# Mutations at the interface between a nanobody and a Pediococcus monooxygenase

The surface that the nanobody covered on its target, a Pediococcus monooxygenase, comprised a strand, the loop that follows it, one face of a helix and a second loop carrying an aspartate. All structures and outcomes described here were computed, and experiments might show different effects on binding.

Target sequence: MTRNLISSFGSKSILESIKKKNSDRKMIILSNTSENDSFQLVDFSDRENIFQSPNRYQVLFESGFSITGNLFRFDFFELSDDSLKAFDQKIQNWANSNADSYDLQNSFLLNPLDGKPSNRALLTIWNQESNRSTFEVRDLQNIIAPYTNQNYFRTIYQVVN

Starting nanobody: EVQLVESGGGLVQPGRSLTLSCAASGFTVSTATMGWYRQAPGKQRELVAAILKRKTEYADSVKGRFTISRDNAKNSIYLQMNSLRPEDTALYYCAARLPYLLSRDYWGQGTQVTVSS

Here is the predicted structure of the unmutated complex.
């Protein structure tokens, strides 16, 4: 049985209402740092979907256990079938080597279920204002660089409180 | 084969202390995410405490009262429970997640803790 992560985009007020009505769930509202009025509610509970228009992910790997960081980074990749095994192993090795980091709280290697099995998403959770200056961020950027040549997309979110 | 064996549960009066133990075999606890979970009747299983390398996390309801620890030589984790309250009454589970792709959670059978006068 595979572990799932589910999210939904929406307005701040709608997502706050959903979170309030489901207070027994591990849910976090995120605000896109690069796009005004763009919000996402992520459900980490590994329970049944409650969203009308869910983004569904299979969790392939999680490196930590906390989701209390203040900065959430999504990296999306369209990989070839030939690249999958090497990519997954590189991400797993990077995440395990950084599991004791003060800055990196957690990482999730994800398969978005609304696309090809060769699609990947990487969710990383950080204890910092900026995701650009630490050794762990630079190391991640070097590891993913070969996979960012086509159909790669990155979004950075801050926790809404 | 992965096994987790909990011990140390029992009946205890409010305000007293109890130590739970979890002996692991089939993997090295120092490389895994280890945790204590609890489930009271009619409630969902909830995280009590987790440890990975030097990092720990606690549920808000137990912070300051409970301490998770790891003994690598005995391949074991512990939960020191102080200032016990009736609401701490639950079946306590040891859990592990190994650091590999598609790793499933491994669970012990649980040990009952009952806090009652």
């Amino acid at each position: 049985m595979t572990r799932n992560l589910i999210s939904s985009f929406g307005s701040k007020s709608i997502l706050e209402s959903i979170k309030k009505k489901n207070s027994d769930r591990k849910m976090i509202i995120l605000s896109n740092t690069s796009e005004n009025d763009s919000f996402q509610l992520v459900d980490f509970s590994d329970r049944e979907n409650i969203f009308q228009s869910p983004n569904r992910y299979q969790v392939l790997f999680e490196s930590g256990f906390s989701i209390t960081g203040n900065l959430f980074r999504f990296d999306f990749f369209e990989l070839s079938d030939d690249s999958l095994k090497a990519f997954d192993q590189k991400i797993q090795n990077w995440a395990n080597s950084n599991a004791d980091s003060y800055d990196l709280q957690n990482s999730f290697l994800l398969n978005p279920l609304d696309g090809k099995p060769s699609n990947r998403a990487l969710l990383t959770i950080w204890n910092q204002e900026s995701n650009r200056s630490t050794f762990e961020v630079r190391d991640l950027q070097n590891i993913i660089a070969p996979y960012t040549n086509q159909n790669y997309f990155r979004t950075i979110y801050q926790v809404v409180n | 084969e992965v096994q987790l064996v909990e011990s140390g549960g029992g009946l205890v009066q409010p305000g007293r202390s109890l130590t739970l133990s979890c002996a692991a075999s089939g993997f090295t606890v120092s490389t895994a995410t280890m945790g204590w979970y609890r489930q009271a009747p009619g409630k969902q299983r909830e995280l009590v405490a987790a440890i990975l390398k030097r990092k720990t996390e606690y549920a808000d309801s137990v912070k300051g009262r409970f301490t998770i620890s790891r003994d690598n030589a005995k391949n074991s984790i512990y939960l020191q429970m102080n200032s016990l309250r009736p609401e701490d009454t639950a079946l306590y589970y040891c859990a592990a997640r190994l650091p590999y792709l598609l790793s499933r959670d491994y669970w012990g059978q649980g040990t009952q803790v009952t806090v009652s006068s």

Numbering runs sequentially along each chain and follows no antibody scheme. In the starting model, binder residues T33, A50, L52 and E57 gathered around target F65, while K53, R54 and K55 of CDR2 met target D100. CDR3 reached the target strand at L60 and E62 and the helix at Q92 and N96. Each trial was compared with the parent, the best design up to that point.

## P99→T

Introduced into the starting design, P99→T produced a loss in predicted binding. This CDR3 proline had hydrogen-bonded through its backbone to target N96. The variant could not be placed reliably, so a loss of loop rigidity is only a possible explanation. Proline was retained.

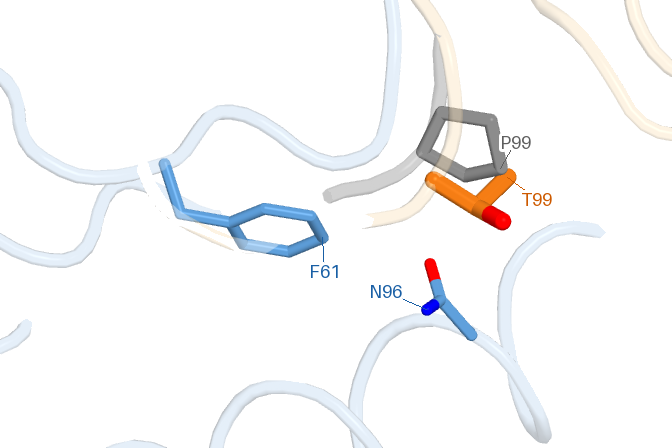
P99→T beside target F61 and N96, with the old side chain in gray, the new one in orange and target residues in blue. Here and below, any dashes link polar atoms that lie close in one sampled model; the description keeps to bonds found in a majority of the models.

## T33→V

The T33→V variant was predicted to bind more strongly than the parent. Both residues lay against target F65 from CDR1. Valine has a methyl group in place of threonine's hydroxyl, which probably offered the aromatic ring a less polar neighbour of similar shape. The mutation was carried forward.

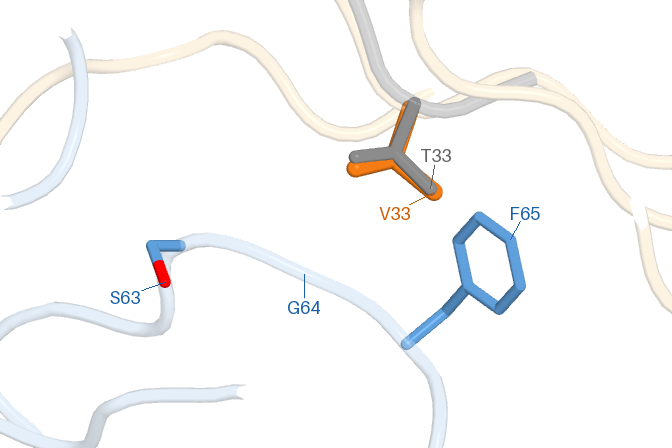
T33→V with target S63, G64 and F65.

## A50→Y

Carrying A50→Y, the binder formed a much weaker modelled interaction than the parent did. The small CDR2 alanine had rested against target F65. No dependable pose emerged with tyrosine, whose ring may have been too large for the space.

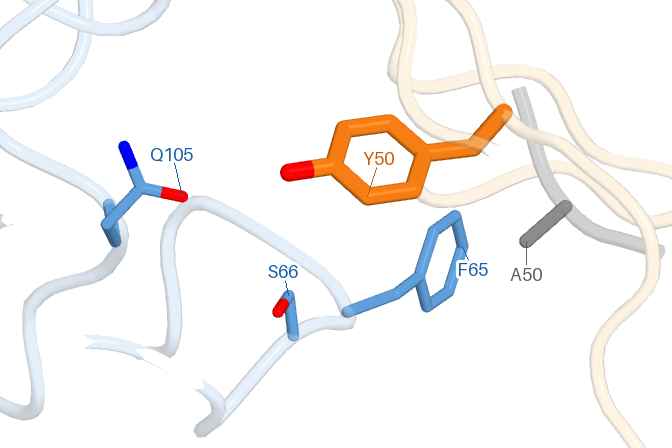
A50→Y with target F65, S66 and Q105.

## P99→H

The predicted effect of P99→H on binding, judged against the parent, was a large reduction. Proline's backbone had bonded to target N96, whereas the variant's placement was uncertain. As with threonine, a polar replacement may have suited this part of CDR3 poorly.

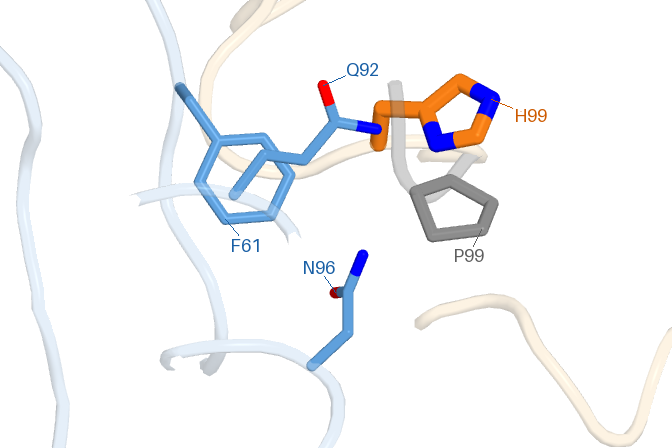
P99→H laid onto the parent's pose, with target F61, Q92 and N96.

## L102→Y

Introduced into the parent, L102→Y produced a gain in predicted binding. Tyrosine preserved this CDR3 position's packing and backbone-to-backbone hydrogen bond with target L60, and added a hydrogen bond to target D88. Bridging strand and helix plausibly explained the gain, although binder L101 also shifted its packing from target L60 to Q92. The variant became the parent.

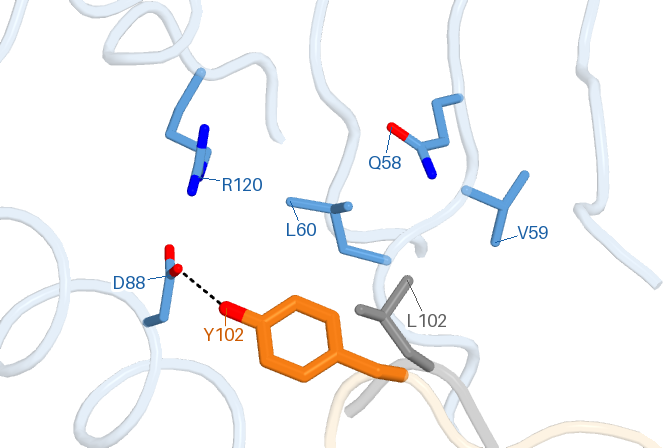
L102→Y with target Q58, V59, L60, D88 and R120.

## Y100→E

The Y100→E variant bound more strongly than the parent in the prediction. Both residues at this CDR3 position only grazed target F61 and Q92, so direct contacts did not explain the gain. A backbone hydrogen bond to target Q92 passed from binder L101 to P99, suggesting a small adjustment of the loop. Glutamate was kept.

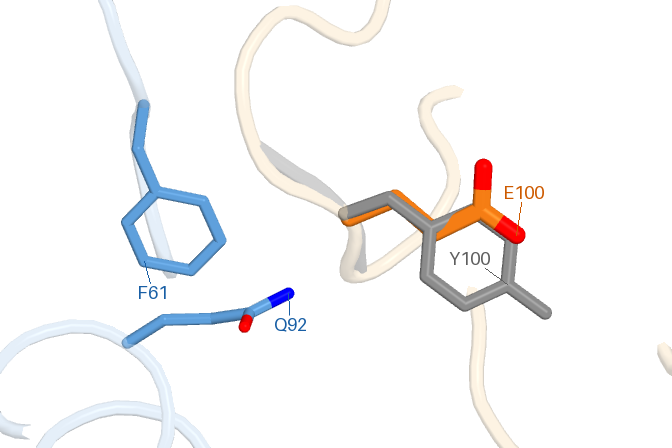
Y100→E with target F61 and Q92.

## S103→W

With S103→W, the binder's computed interaction was far weaker than the parent's. The CDR3 serine had made only marginal contact with target L60, and the variant had no trustworthy pose. The bulky indole may have crowded the strand or disturbed the loop.

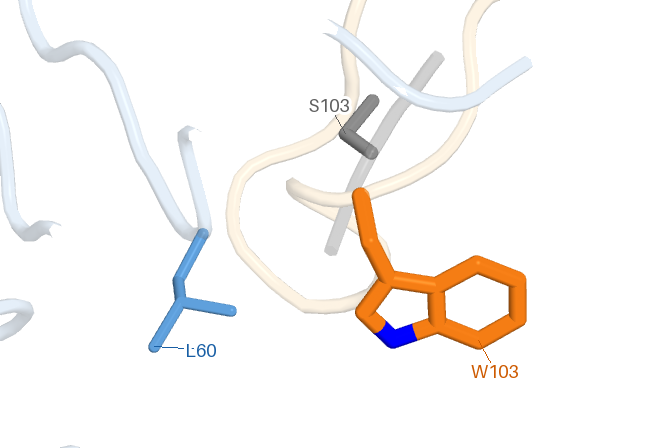
S103→W with target L60.

## L101→Q

Relative to the parent, the effect of L101→Q was a large reduction in predicted binding. This CDR3 leucine had nestled against target F61, D88 and Q92, between strand and helix. The variant's contacts could not be established, but a polar amide was probably a poor substitute for that nonpolar packing.

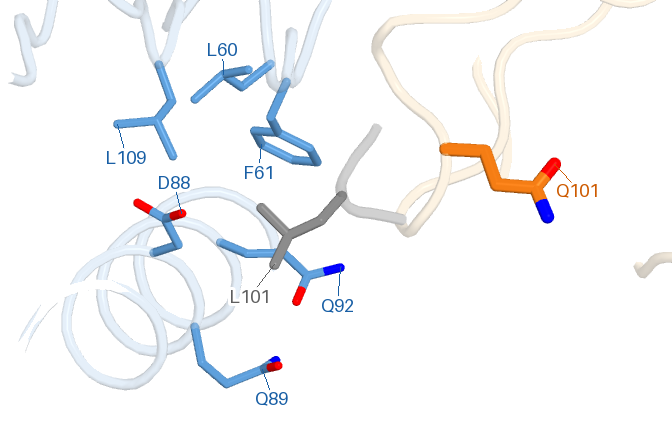
L101→Q laid onto the parent's pose, with target L60, F61, D88, Q89, Q92 and L109.

## E100→P

Placed in the parent, E100→P produced a large loss in predicted binding. Glutamate had scarcely touched target F61 and Q92, leaving little direct contact to lose, and the variant was not reliably positioned. Proline restricts the backbone and removes its amide hydrogen, so it may have distorted CDR3 between the contacting residues P99 and L101.

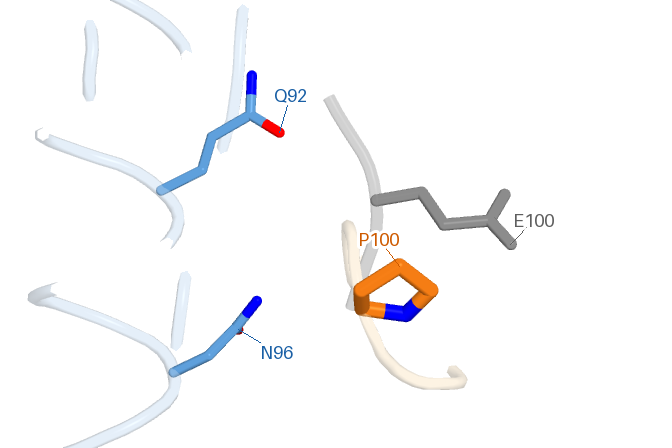
E100→P with target Q92 and N96.

## Y102→S

The Y102→S variant was predicted to bind less strongly than the parent. Serine kept the backbone bond to target L60 but lost both the packing on that residue and the hydrogen bond to target D88, presumably because it was too short. Elsewhere, binder R54 stopped packing against target D100.

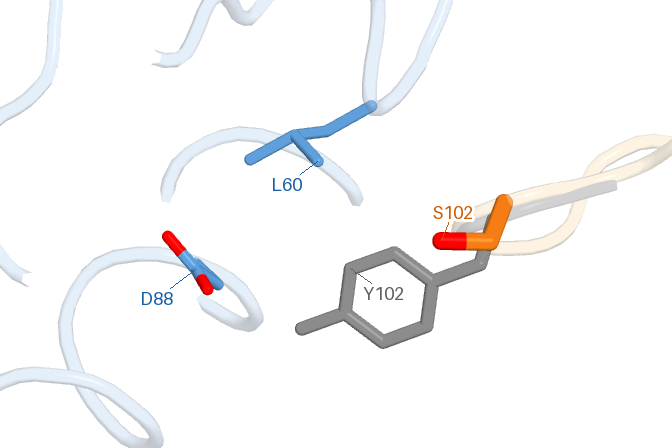
Y102→S with target L60 and D88.

## R97→T

Carrying R97→T, the binder formed a far weaker predicted interaction than the parent. The CDR3 arginine had lain against target E62, formed a salt bridge with it and hydrogen-bonded to the target backbone at E62 and G64, despite the nearby positive charge of target R3. Threonine instead hydrogen-bonded to that arginine, and binder D105 gained a salt bridge to it. These additions apparently could not replace the network around target E62. Binder R54 also lost its backbone bond to target D100, and binder K55 its packing on target S101.

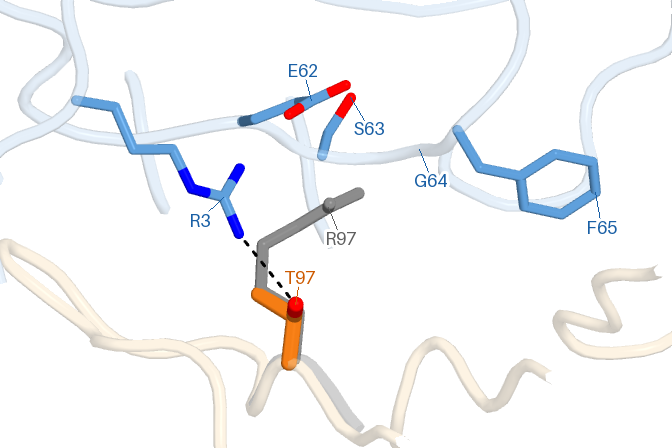
R97→T with target R3, E62, S63, G64 and F65.

## Y102→W

The computed effect of Y102→W on binding was a reduction from the parent. Tryptophan maintained the packing and backbone bond with target L60 and also reached target Q58, but gave up the hydrogen bond to target D88. Leucine, serine and tryptophan all lacked that bond and all ranked below tyrosine, suggesting that it mattered more than additional surface.

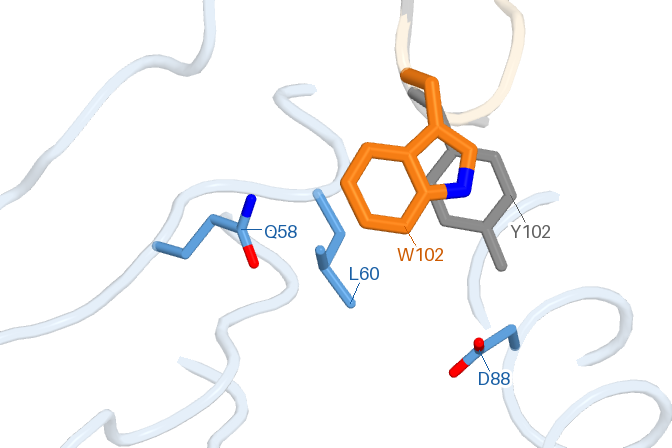
Y102→W with target Q58, L60 and D88.

## L52→R

Introduced into the parent, L52→R produced a large loss in modelled binding. The CDR2 leucine had sat against target F65. Arginine kept that contact, touched target A99 and hydrogen-bonded to target N96 and the S63 backbone, while binder K55 lost its packing on target S101. The contacts did not explain so large a loss, though partly burying a charge may have been costly.

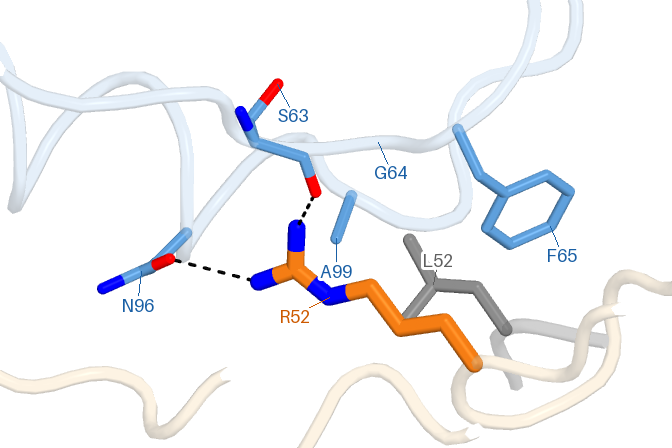
L52→R with target S63, G64, F65, N96 and A99.

## P99→L

The P99→L variant was predicted to bind about as strongly as the parent. Leucine kept the backbone bond to target N96 and added packing against target S63. The backbone bond to target Q92 returned to binder L101, which lost its packing on target F61, so gains and losses may have cancelled. Proline's ring thus appeared dispensable, and polarity may better explain the threonine and histidine results, although those arose in earlier parents. The parent was unchanged.

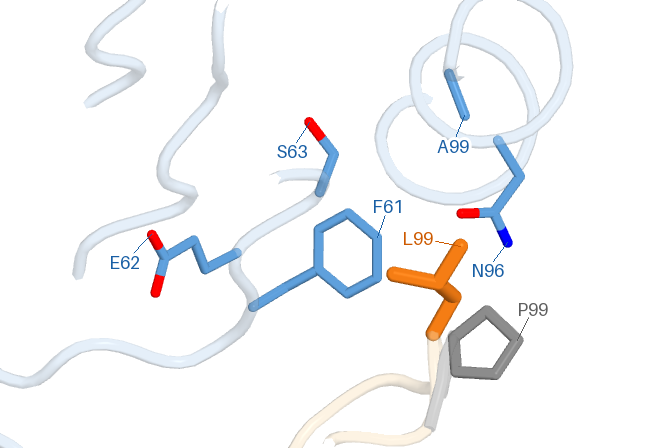
P99→L with target F61, E62, S63, N96 and A99.

## L101→E

With L101→E, the binder's predicted interaction was much weaker than the parent's. Leucine had fitted against target F61, D88 and Q92, and the variant yielded no credible pose. As with glutamine, the loss of a nonpolar side chain was the likely cause, perhaps compounded by repulsion from target D88.

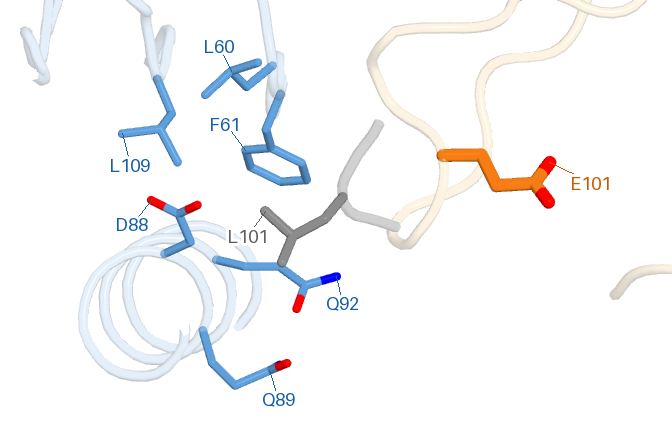
L101→E laid onto the parent's pose, with target L60, F61, D88, Q89, Q92 and L109.

## T33→V, Y100→E and L102→Y together

The best design overall carried T33→V, Y100→E and L102→Y, and its predicted binding was far better than that of the start. Its interface was modelled with confidence.

Final nanobody: EVQLVESGGGLVQPGRSLTLSCAASGFTVSTAVMGWYRQAPGKQRELVAAILKRKTEYADSVKGRFTISRDNAKNSIYLQMNSLRPEDTALYYCAARLPELYSRDYWGQGTQVTVSS

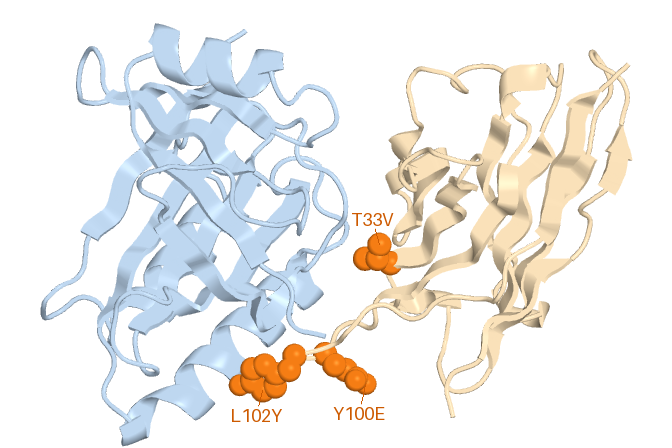
The whole final complex, with the target in pale blue, the binder in pale orange and side chains that differ from the start as orange spheres.

Around target F65, the predictions favored nonpolar binder residues of modest size: valine at 33, alanine at 50 and leucine at 52. In CDR3, they favored arginine at 97 to pair with target E62, leucine at 101 to lie between strand and helix, and tyrosine at 102 to link target L60 and D88. Binder K53, R54 and K55 held the loop around target D100, and binder E57 bonded to target S66, although none was varied.

Proline or leucine served at binder position 99, and glutamate was preferred at 100 despite making little contact. The predictions argued against large aromatic residues at binder positions 50 and 103, arginine at 52, proline at 100, polar replacements at 99 and 101, and giving up the arginine at 97.